The starting design was an antibody Fv, a heavy chain (HC) and a light chain (LC), that sat against the strands and neighboring helices of a DUF6894 domain-containing protein from Alphaproteobacteria. The structures and binding effects described here all came from computation, and none was measured.

Target sequence: MPHYHLNIYNGHGDTPDAEGRDFPDQAAAHEQAIAGIRSMLSEEALTGAIDLCGRIEIVADDGAIVAVVPFSDAVAIRSPHPPA

Starting design: VH: QVQLVESGGGVVQPGRSLRLSCAASGFTVTTYDMHWVRQAPGKGLEWVALISGDGSNKYYADSVKGRFTISRDNSKNTVYLQVNTLRAEDTALYYCARALTFGNPFYAGIFLYWGQGTLVTVSS VL: QSVLTQPPSVSAAPGQMVTISCSGSSSNIGSNYVSWYQHLPGTAPKLLIYDNSTRLSGIPDRFSGSKSGTSVTLGITGLQTGDEADYYCGTWDISLNRAVFGGGTKLTVL

This is the structural model for those sequences.
């Protein structure tokens, strides 16, 4: 199983995933990244704000980036306005 | 180890067809948007086509629309570009490229992995 | 002609710096993140910078990127002869619904 680190970058700096974990594939790492972003955004929303400025970098053990998951991928924002 | 290996290029007469292949390893082609980008001799990079990770969207450059078709075979982890009704201006080195993100629209034109390219020469 | 405009060439001596501009519009650079590629003849293009300014891992910090409005700039300091290459900016255009590149800039180190 490939081993990946899910490193968080937002407006306050880096939150590295020092240990990483094994995943079946990159799609599984993506699903975990989405879940982590949703968890962070839901906690932030409790304080009245959602900041989509951020990303998770999925990296291999050698530090090579294999994909990027922007925070905006984890949620859809829809206006409550009816069509004009 | 992510690799993209293009094949299927060659020397052909105008009006003929080729099928270009991009064999992927180290990832599953349905996970990412996959692209073709070409470079004519002495010219810059030109985007050609994409197939979205879920296969629901295919987009083409105006210069190839109606003549080129992007497709894939998920069981072979391979993307194809069918290049029909070839013209002299289609002479180029054709690269396969994998997106950086999992379909994010703001990152849509950003390519992390590229193959070595396969050469198509259209001459009479 | 390319959708994004780059100078055709730039040059400087080893150890000096250069900047490479890339101009677009609100439908491309103004709406989407920009990437920069180094292209050495006989090799595949190499992603240097994504999301306007973030270097890919392993890219030296003497490469930098910035964005202002509908223009982006690649900066290269401490030039080395190995930096001689073609450099391309790239992004998505929401009006054309496609990826677009600049025409490329040939860097010569003399």
């Amino acid at each position: 199983m490939p081993h990946y680190h899910l490193n968080i970058y937002n407006g306050h700096g880096d939150t590295p995933d020092a240990e990483g974990r094994d995943f079946p594939d990159q799609a599984a790492a993506h699903e975990q990244a989405i879940a982590g972003i949703r968890s962070m955004l839901s906690e932030e929303a409790l304080t009245g704000a959602i900041d989509l400025c951020g990303r998770i970098e999925i990296v291999a053990d050698d530090g090579a980036i294999v994909a990027v998951v922007p925070f905006s991928d984890a949620v859809a924002i829809r206006s409550p306005h009816p069509p004009a | 180890q992510v690799q993209l290996v293009e094949s299927g290029g060659g020397v052909v007469q105008p009006g003929r067809s080729l099928r270009l292949s991009c064999a992927a390893s180290g990832f599953t082609v349905t996970t990412y948007d996959m692209h073709w980008v070409r470079q004519a001799p002495g010219k810059g990079l030109e985007w050609v086509a994409l197939i979205s990770g879920d296969g629901s969207n295919k987009y083409y450059a105006d210069s190839v629309k109606g003549r080129f078709t992007i497709s894939r075979d998920n069981s072979k982890n391979t993307v194809y570009l069918q290049v029909n009704t070839l013209r002299a201006e289609d002479t180029a080195l054709y690269y396969c490229a994998r997106a950086l993100t999992f379909g994010n629209p703001f990152y849509a034109g950003i390519f992390l992995y590229w193959g070595q390219g396969t050469l198509v020469t259209v001459s009479s | 002609q390319s959708v994004l405009t780059q100078p055709p060439s730039v040059s400087a001596a080893p150890g000096q710096m250069v900047t490479i501009s890339c101009s677009g519009s609100s439908s491309n650079i103004g709406s989407n993140y920009v990437s920069w590629y180094q292209h050495l003849p006989g090799t595949a293009p190499k992603l240097l910078i994504y999301d306007n300014s973030t270097r890919l891992s392993g890219i030296p910090d003497r490469f930098s990127g910035s964005k202002s409005g509908t223009s982006v700039t690649l900066g290269i300091t401490g030039l080395q002869t190995g930096d001689e290459a073609d450099y391309y900016c790239g992004t998505w255009d929401i009006s054309l619904n496609r990826a677009v590149f600049g025409g490329g800039t040939k860097l010569t180190v003399l």

Positions are numbered sequentially along each chain, not by an antibody scheme, and binder residues carry the label HC or LC. The HC CDR3 loop made most of the contacts. HC L100 paired backbone to backbone with target V68, HC F102 packed among target H30, I58, A67 and V69, and HC N104 hydrogen-bonded to target S72 and D73. HC Y32 and HC R98 both hydrogen-bonded to target Q26, while LC Y50 and the LC CDR2 loop lay around target E57 and I65. Each round mutated the best design so far, called the template, and was compared with it.

Round 1 changed LC T to S at position 54, and computed binding stayed about the same. This CDR2 threonine had only grazed target R55 and E57, and serine still grazed R55, while LC S57 picked up packing on target I65. The lost methyl group apparently contributed little. The starting design remained the template.

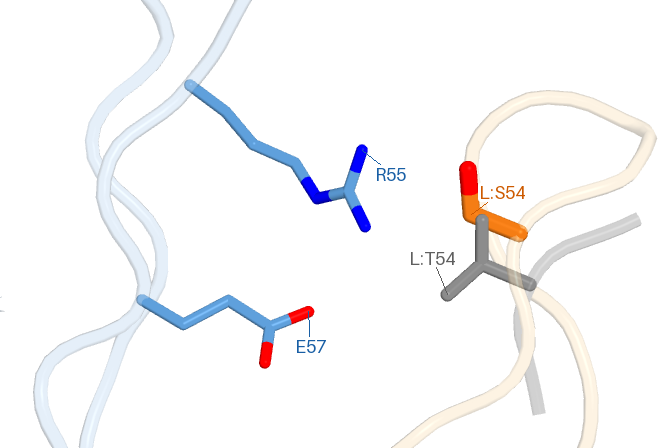
LC T to S at position 54 beside target R55 and E57, with the old side chain gray, the new one orange and target residues blue. Throughout, dashed lines are the polar contacts of just the one model drawn; the text goes by what most predictions agree on, which may be fewer bonds.

Round 2 changed LC Y to Q at position 50. Predicted affinity decreased sharply, and the mutation was dropped. This framework tyrosine had hydrogen-bonded to target E57 and packed on I65 and V68. Glutamine can also form hydrogen bonds, but it offers no flat ring to nonpolar neighbors. That was a likely cause, although the variant could not be placed reliably on the target.

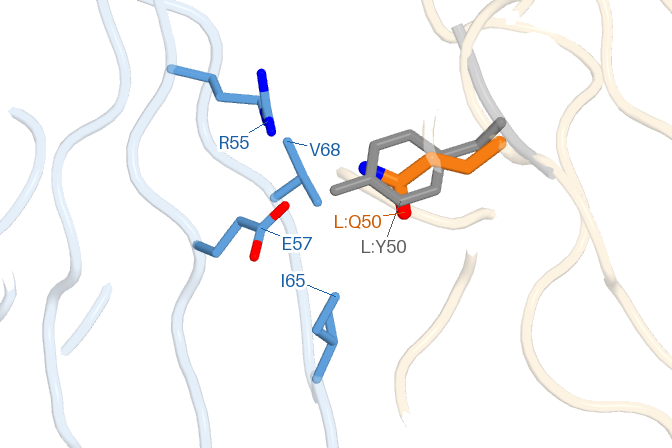
LC Y to Q at position 50, overlaid on the template's pose, with target R55, E57, I65 and V68.

In round 3, LC D to Q at position 51 made computed binding go down, so the template stood. The CDR2 aspartate had lain at the edge of contact with target R55, and the variant's placement was uncertain. So light a contact explained little, but removing a negative charge near an arginine may have cost a longer-range attraction.

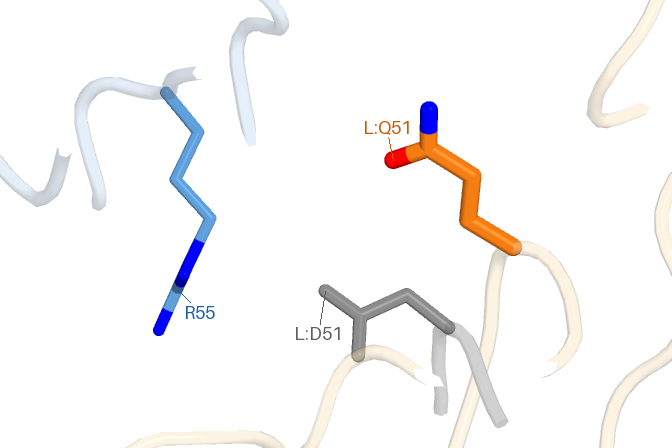
LC D to Q at position 51, with target R55.

Round 4 combined HC F to L at position 102 with HC Y to Q at position 113. The pair was expected to hurt binding and was discarded. HC F102 had fitted between the helix bearing target H30 and the strand residues I58, A67 and V69, whereas HC Y113 had only brushed target I65 and V66. Leucine is hydrophobic but smaller than phenylalanine and may have filled the site less well. With no dependable model of the complex, neither mutation could be singled out.

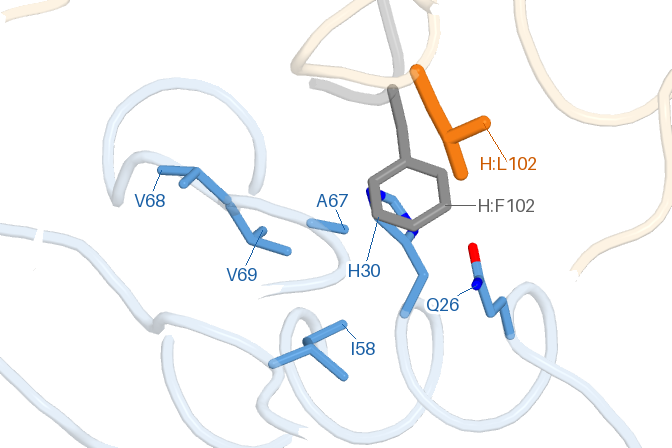
HC F to L at position 102, with target Q26, H30, I58, A67, V68 and V69.

Round 5 made HC R to Y at position 98 and HC Y to W at position 113. Predicted affinity decreased, and the template was kept. The arginine had linked target Q26 to the backbone of V66 through hydrogen bonds, a span that a rigid tyrosine would struggle to reproduce. Tryptophan also added bulk near target I65 and V66. Either could have mattered, and the new contacts remained unresolved.

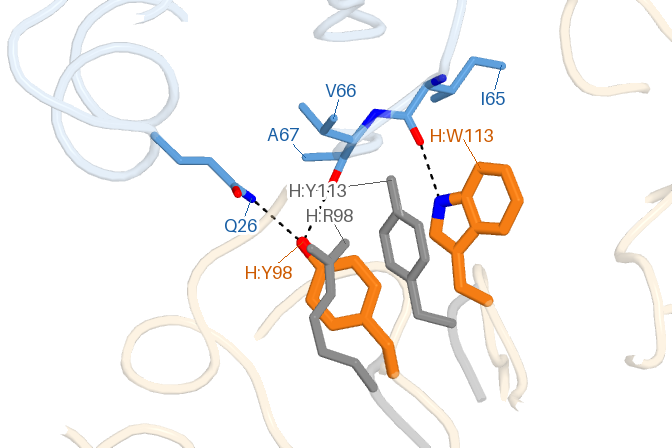
HC R to Y at position 98 and HC Y to W at position 113, with target Q26, I65, V66 and A67.

Round 6 paired HC F to D at position 102 with LC L to V at position 56. Computed binding went down steeply, and both were dropped. No trustworthy pose emerged. Aspartate would have brought a charge into the largely nonpolar site of HC F102, where shedding water is costly, and the shorter valine may have lost the packing of LC L56 on target I65.

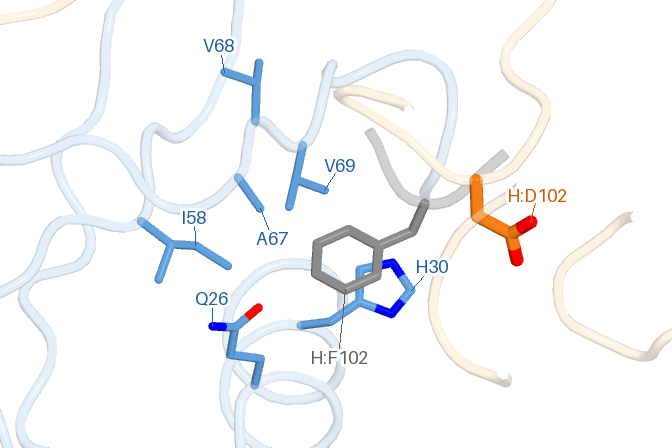
HC F to D at position 102, overlaid on the template's pose, with target Q26, H30, I58, A67, V68 and V69.

Round 7 changed HC T to E at position 31 and HC Y to A at position 32, both in CDR1. These were expected to hurt greatly and were not kept. The threonine had packed on target A27, and the tyrosine had bonded to Q26 and rested on A67. The variant's position was unclear, but a new charge beside A27 and the removal of an entire ring were both plausible costs.

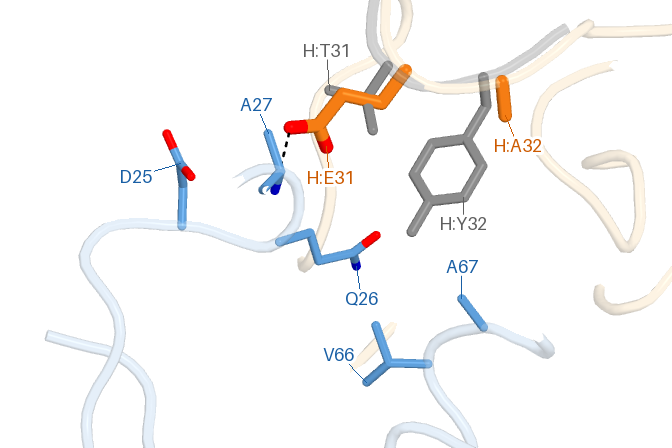
HC T to E at position 31 and HC Y to A at position 32, with target D25, Q26, A27, V66 and A67.

Round 8 changed HC F to K at position 106. Predicted affinity increased, and the variant became the template. Neither side chain at this CDR3 position made steady contact with the target. Elsewhere, LC S57 gained packing on target I65 and HC R98 lost its bond to target Q26. These contacts did not explain the gain. Lysine may have suited the loop better, or complemented the target's net negative charge.

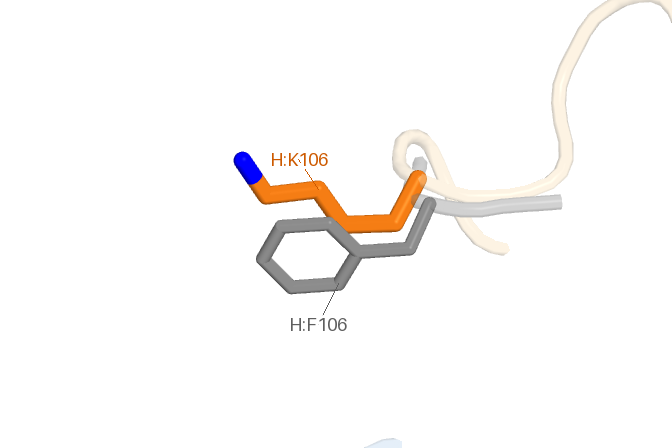
HC F to K at position 106, with no target residue near enough to be drawn.

Round 9 joined HC I to S at position 110 with LC T to S at position 54. Computed binding went up, and both were carried forward. HC position 110 had no steady target contact before or after, LC position 54 still only skimmed target R55, and HC T31 lost its packing on target A27. The contacts again offered no explanation. The LC mutation had been neutral alone in round 1, which pointed toward HC S110, although that test used an earlier template.

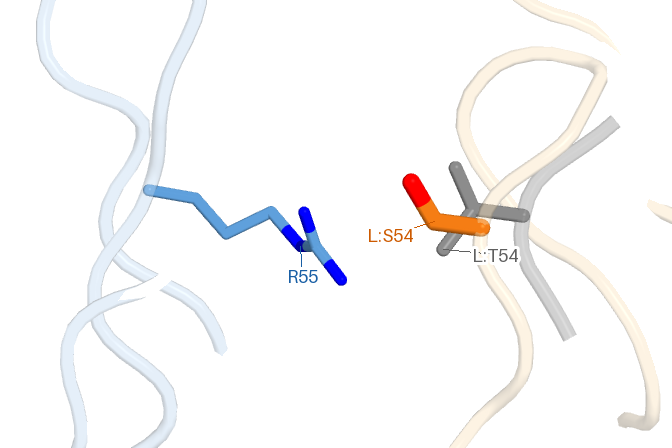
LC T to S at position 54, with target R55.

Round 10 made HC Y to F at position 113 and LC S to N at position 57. The pair was expected to help and entered the template. By then, HC Y113 had been hydrogen-bonding to the backbone of target I65, and phenylalanine instead packed on V66. LC S57 had been bonding to target E57, and asparagine instead bonded to the backbone of G63. HC T31 and HC L112 also regained packing on target A27 and V66, respectively. Better nonpolar coverage of V66 may have contributed, but the two mutations were not separated.

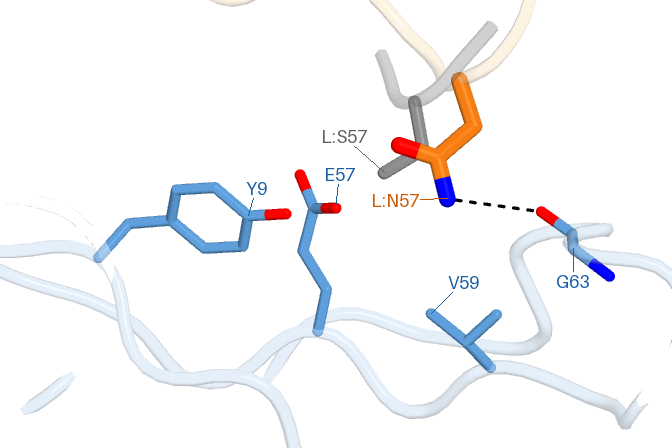
LC S to N at position 57, with target Y9, E57, V59 and G63.

Round 11 introduced HC F to T at position 102 and LC Y to T at position 50. Predicted affinity decreased greatly, leaving the template unchanged. HC F102 had still occupied its site by target H30, and LC Y50 had been bonding to target R55 and E57 while packing on R55 and V68. The variant had no well-defined pose. Threonine was probably too short to replace either ring.

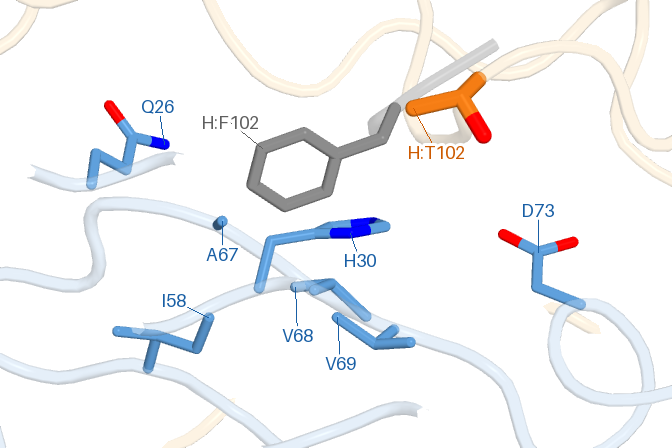
HC F to T at position 102, with target Q26, H30, I58, A67, V68, V69 and D73.

In round 12, HC Y to I at position 32 and HC R to P at position 98 sent computed binding far down, and neither was retained. The tyrosine had contacted target Q26 and A67, and the arginine had bonded to the backbone of V66. Isoleucine lacks a flat face, while proline cannot donate a hydrogen bond and might have distorted the base of CDR3. These remained inferences, since the complex could not be modeled with confidence.

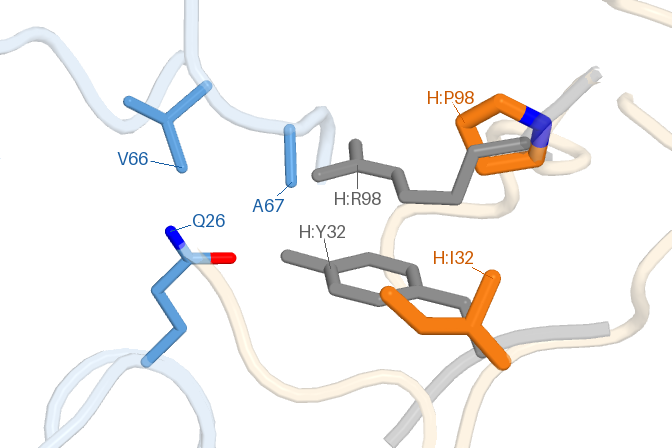
HC Y to I at position 32 and HC R to P at position 98, overlaid on the template's pose, with target Q26, V66 and A67.

Round 13 combined HC F to L at position 102 with HC N to E at position 104. The combination was expected to hurt severely and was set aside. The asparagine had packed on target P70 and D73 and hydrogen-bonded to D73. Glutamate would have put a negative charge beside that aspartate, and repulsion may have compounded the loss of the ring at HC position 102. The variant's binding geometry was too uncertain to check this.

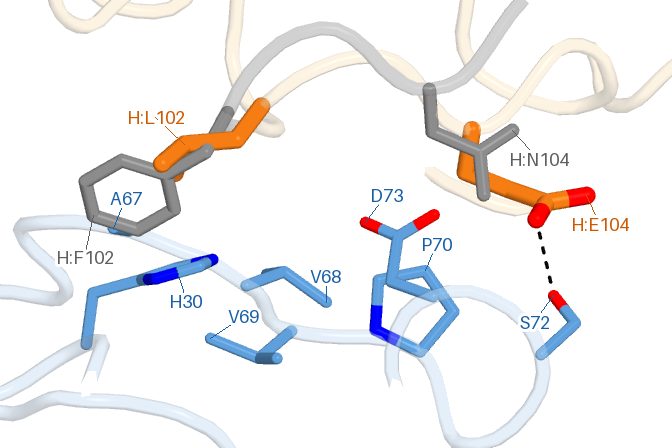
HC F to L at position 102 and HC N to E at position 104, with target H30, A67, V68, V69, P70, S72 and D73.

Round 14 made HC Y to K at position 32 and HC L to I at position 112. Predicted affinity decreased by a wide margin, and the template stayed. Lysine replaced the ring by target Q26 and A67 with a flexible, charged chain. Isoleucine branches closer to the backbone than leucine and might have disturbed packing on target I65 and V66. No reliable pose was available to show either effect.

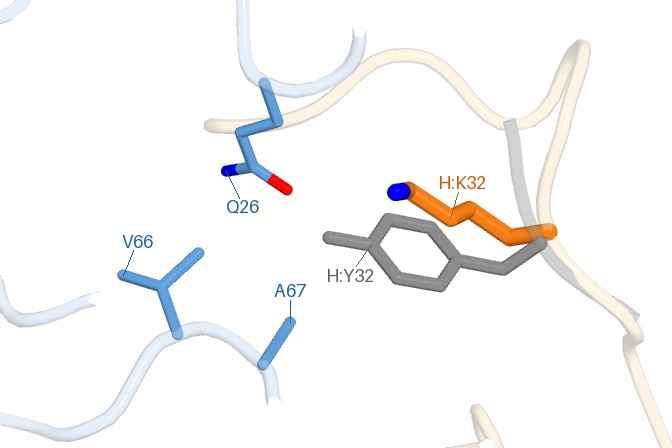
HC Y to K at position 32, overlaid on the template's pose, with target Q26, V66 and A67.

Round 15 changed HC Y to F at position 32 and LC S to F at position 54. Computed binding went up, and this became the template. HC F32 gave up the hydrogen bond to target Q26 but packed on both Q26 and A67. LC F54 packed on target R55, which serine had hardly reached, and aromatic rings often lie favorably against arginine. The gain belonged to the pair, but together with rounds 7, 12 and 14 it suggested that the ring at HC position 32 mattered more than its hydroxyl.

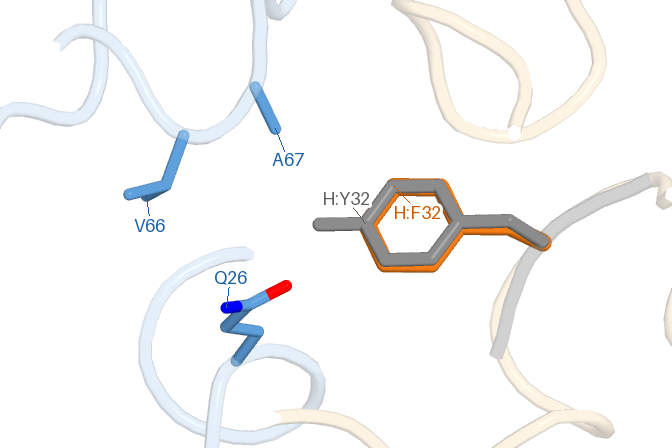
HC Y to F at position 32, with target Q26, V66 and A67.

Round 16 changed HC F to E at position 102. Predicted affinity decreased sharply, and the mutation was rejected. Phenylalanine had packed on target Q26, H30, I58, A67 and V69, whereas glutamate kept only H30. HC T31 also lost its contact with target A27, and HC R98 lost a restored bond to target Q26. This lone mutation supported what the paired ones had implied: the site seemed to need a large nonpolar ring.

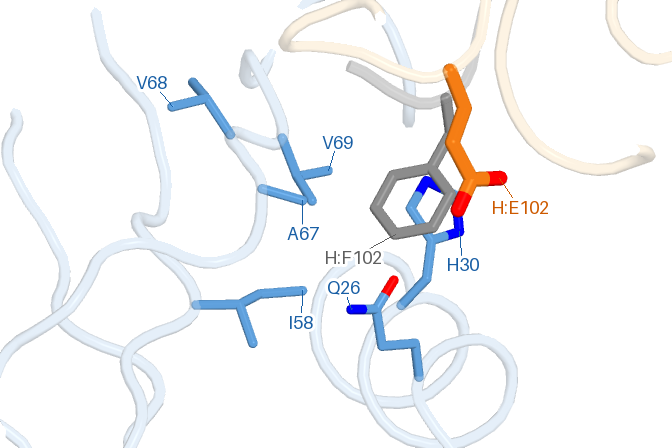
HC F to E at position 102, with target Q26, H30, I58, A67, V68 and V69.

Round 17 paired HC L to H at position 100 with LC F to Y at position 54. They were expected to hurt substantially and were not adopted. Histidine kept the backbone pairing and packing with target V68, and tyrosine still packed on R55. The losses appeared elsewhere, between HC R98 and target Q26, HC T101 and V68, and HC L112 and V66. The more polar histidine may have unsettled its CDR3 neighbors, but an effect of the added hydroxyl could not be excluded.

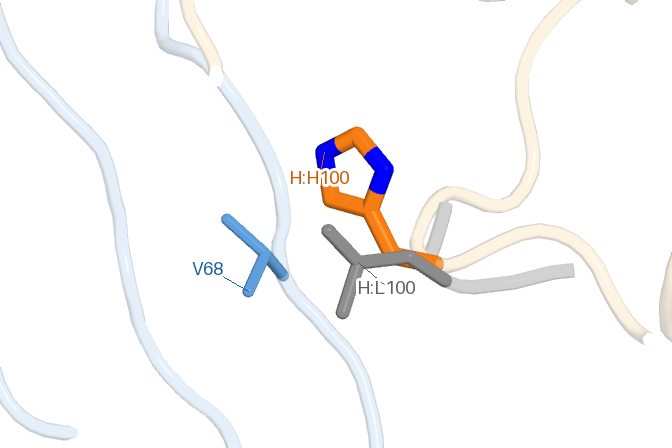
HC L to H at position 100, with target V68.

The best design overall was the template from round 15, with a confidently modeled interface and predicted affinity far above that of the start. It differed from the starting design at HC F32, K106, S110 and F113, and at LC F54 and N57.

Final design: VH: QVQLVESGGGVVQPGRSLRLSCAASGFTVTTFDMHWVRQAPGKGLEWVALISGDGSNKYYADSVKGRFTISRDNSKNTVYLQVNTLRAEDTALYYCARALTFGNPKYAGSFLFWGQGTLVTVSS VL: QSVLTQPPSVSAAPGQMVTISCSGSSSNIGSNYVSWYQHLPGTAPKLLIYDNSFRLNGIPDRFSGSKSGTSVTLGITGLQTGDEADYYCGTWDISLNRAVFGGGTKLTVL

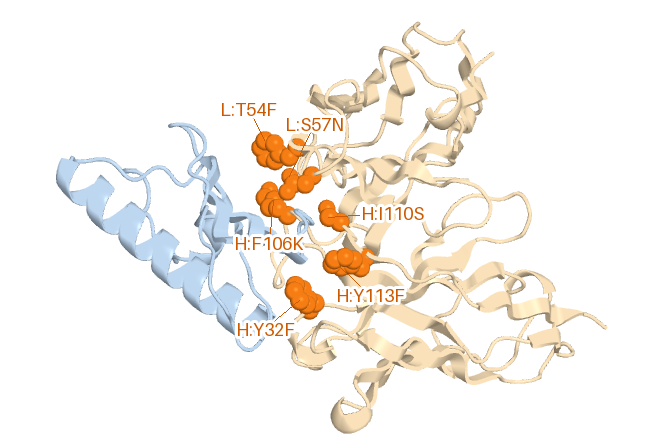
The whole final complex, with the target pale blue, the binder pale orange and side chains that differ from the start as orange spheres.

For this target, the predictions favored a binder that paired its backbone with target V68 and surrounded that strand with nonpolar side chains. The best-supported needs were phenylalanine at HC position 102, among target H30, I58, A67 and V69, and tyrosine at LC position 50, combining packing on V68 with bonds to R55 and E57. Evidence from paired mutations also favored an aromatic ring at HC position 32, arginine at HC 98 for target Q26 and the V66 backbone, leucine at HC 100, and a neutral amide at HC 104 beside target D73. HC L112, HC F113 and LC L56 covered target I65 and V66 with hydrophobic groups.

The predicted gains came mostly from the rim and beyond it: a ring against target R55, an amide reaching the backbone of target G63, and polar residues at the noncontacting HC positions 106 and 110, although only HC K106 was tested alone. The predictions argued against shrinking the central rings, placing charge in the nonpolar site, removing the acid at LC position 51 near target R55 and, less certainly, setting an acid against target D73.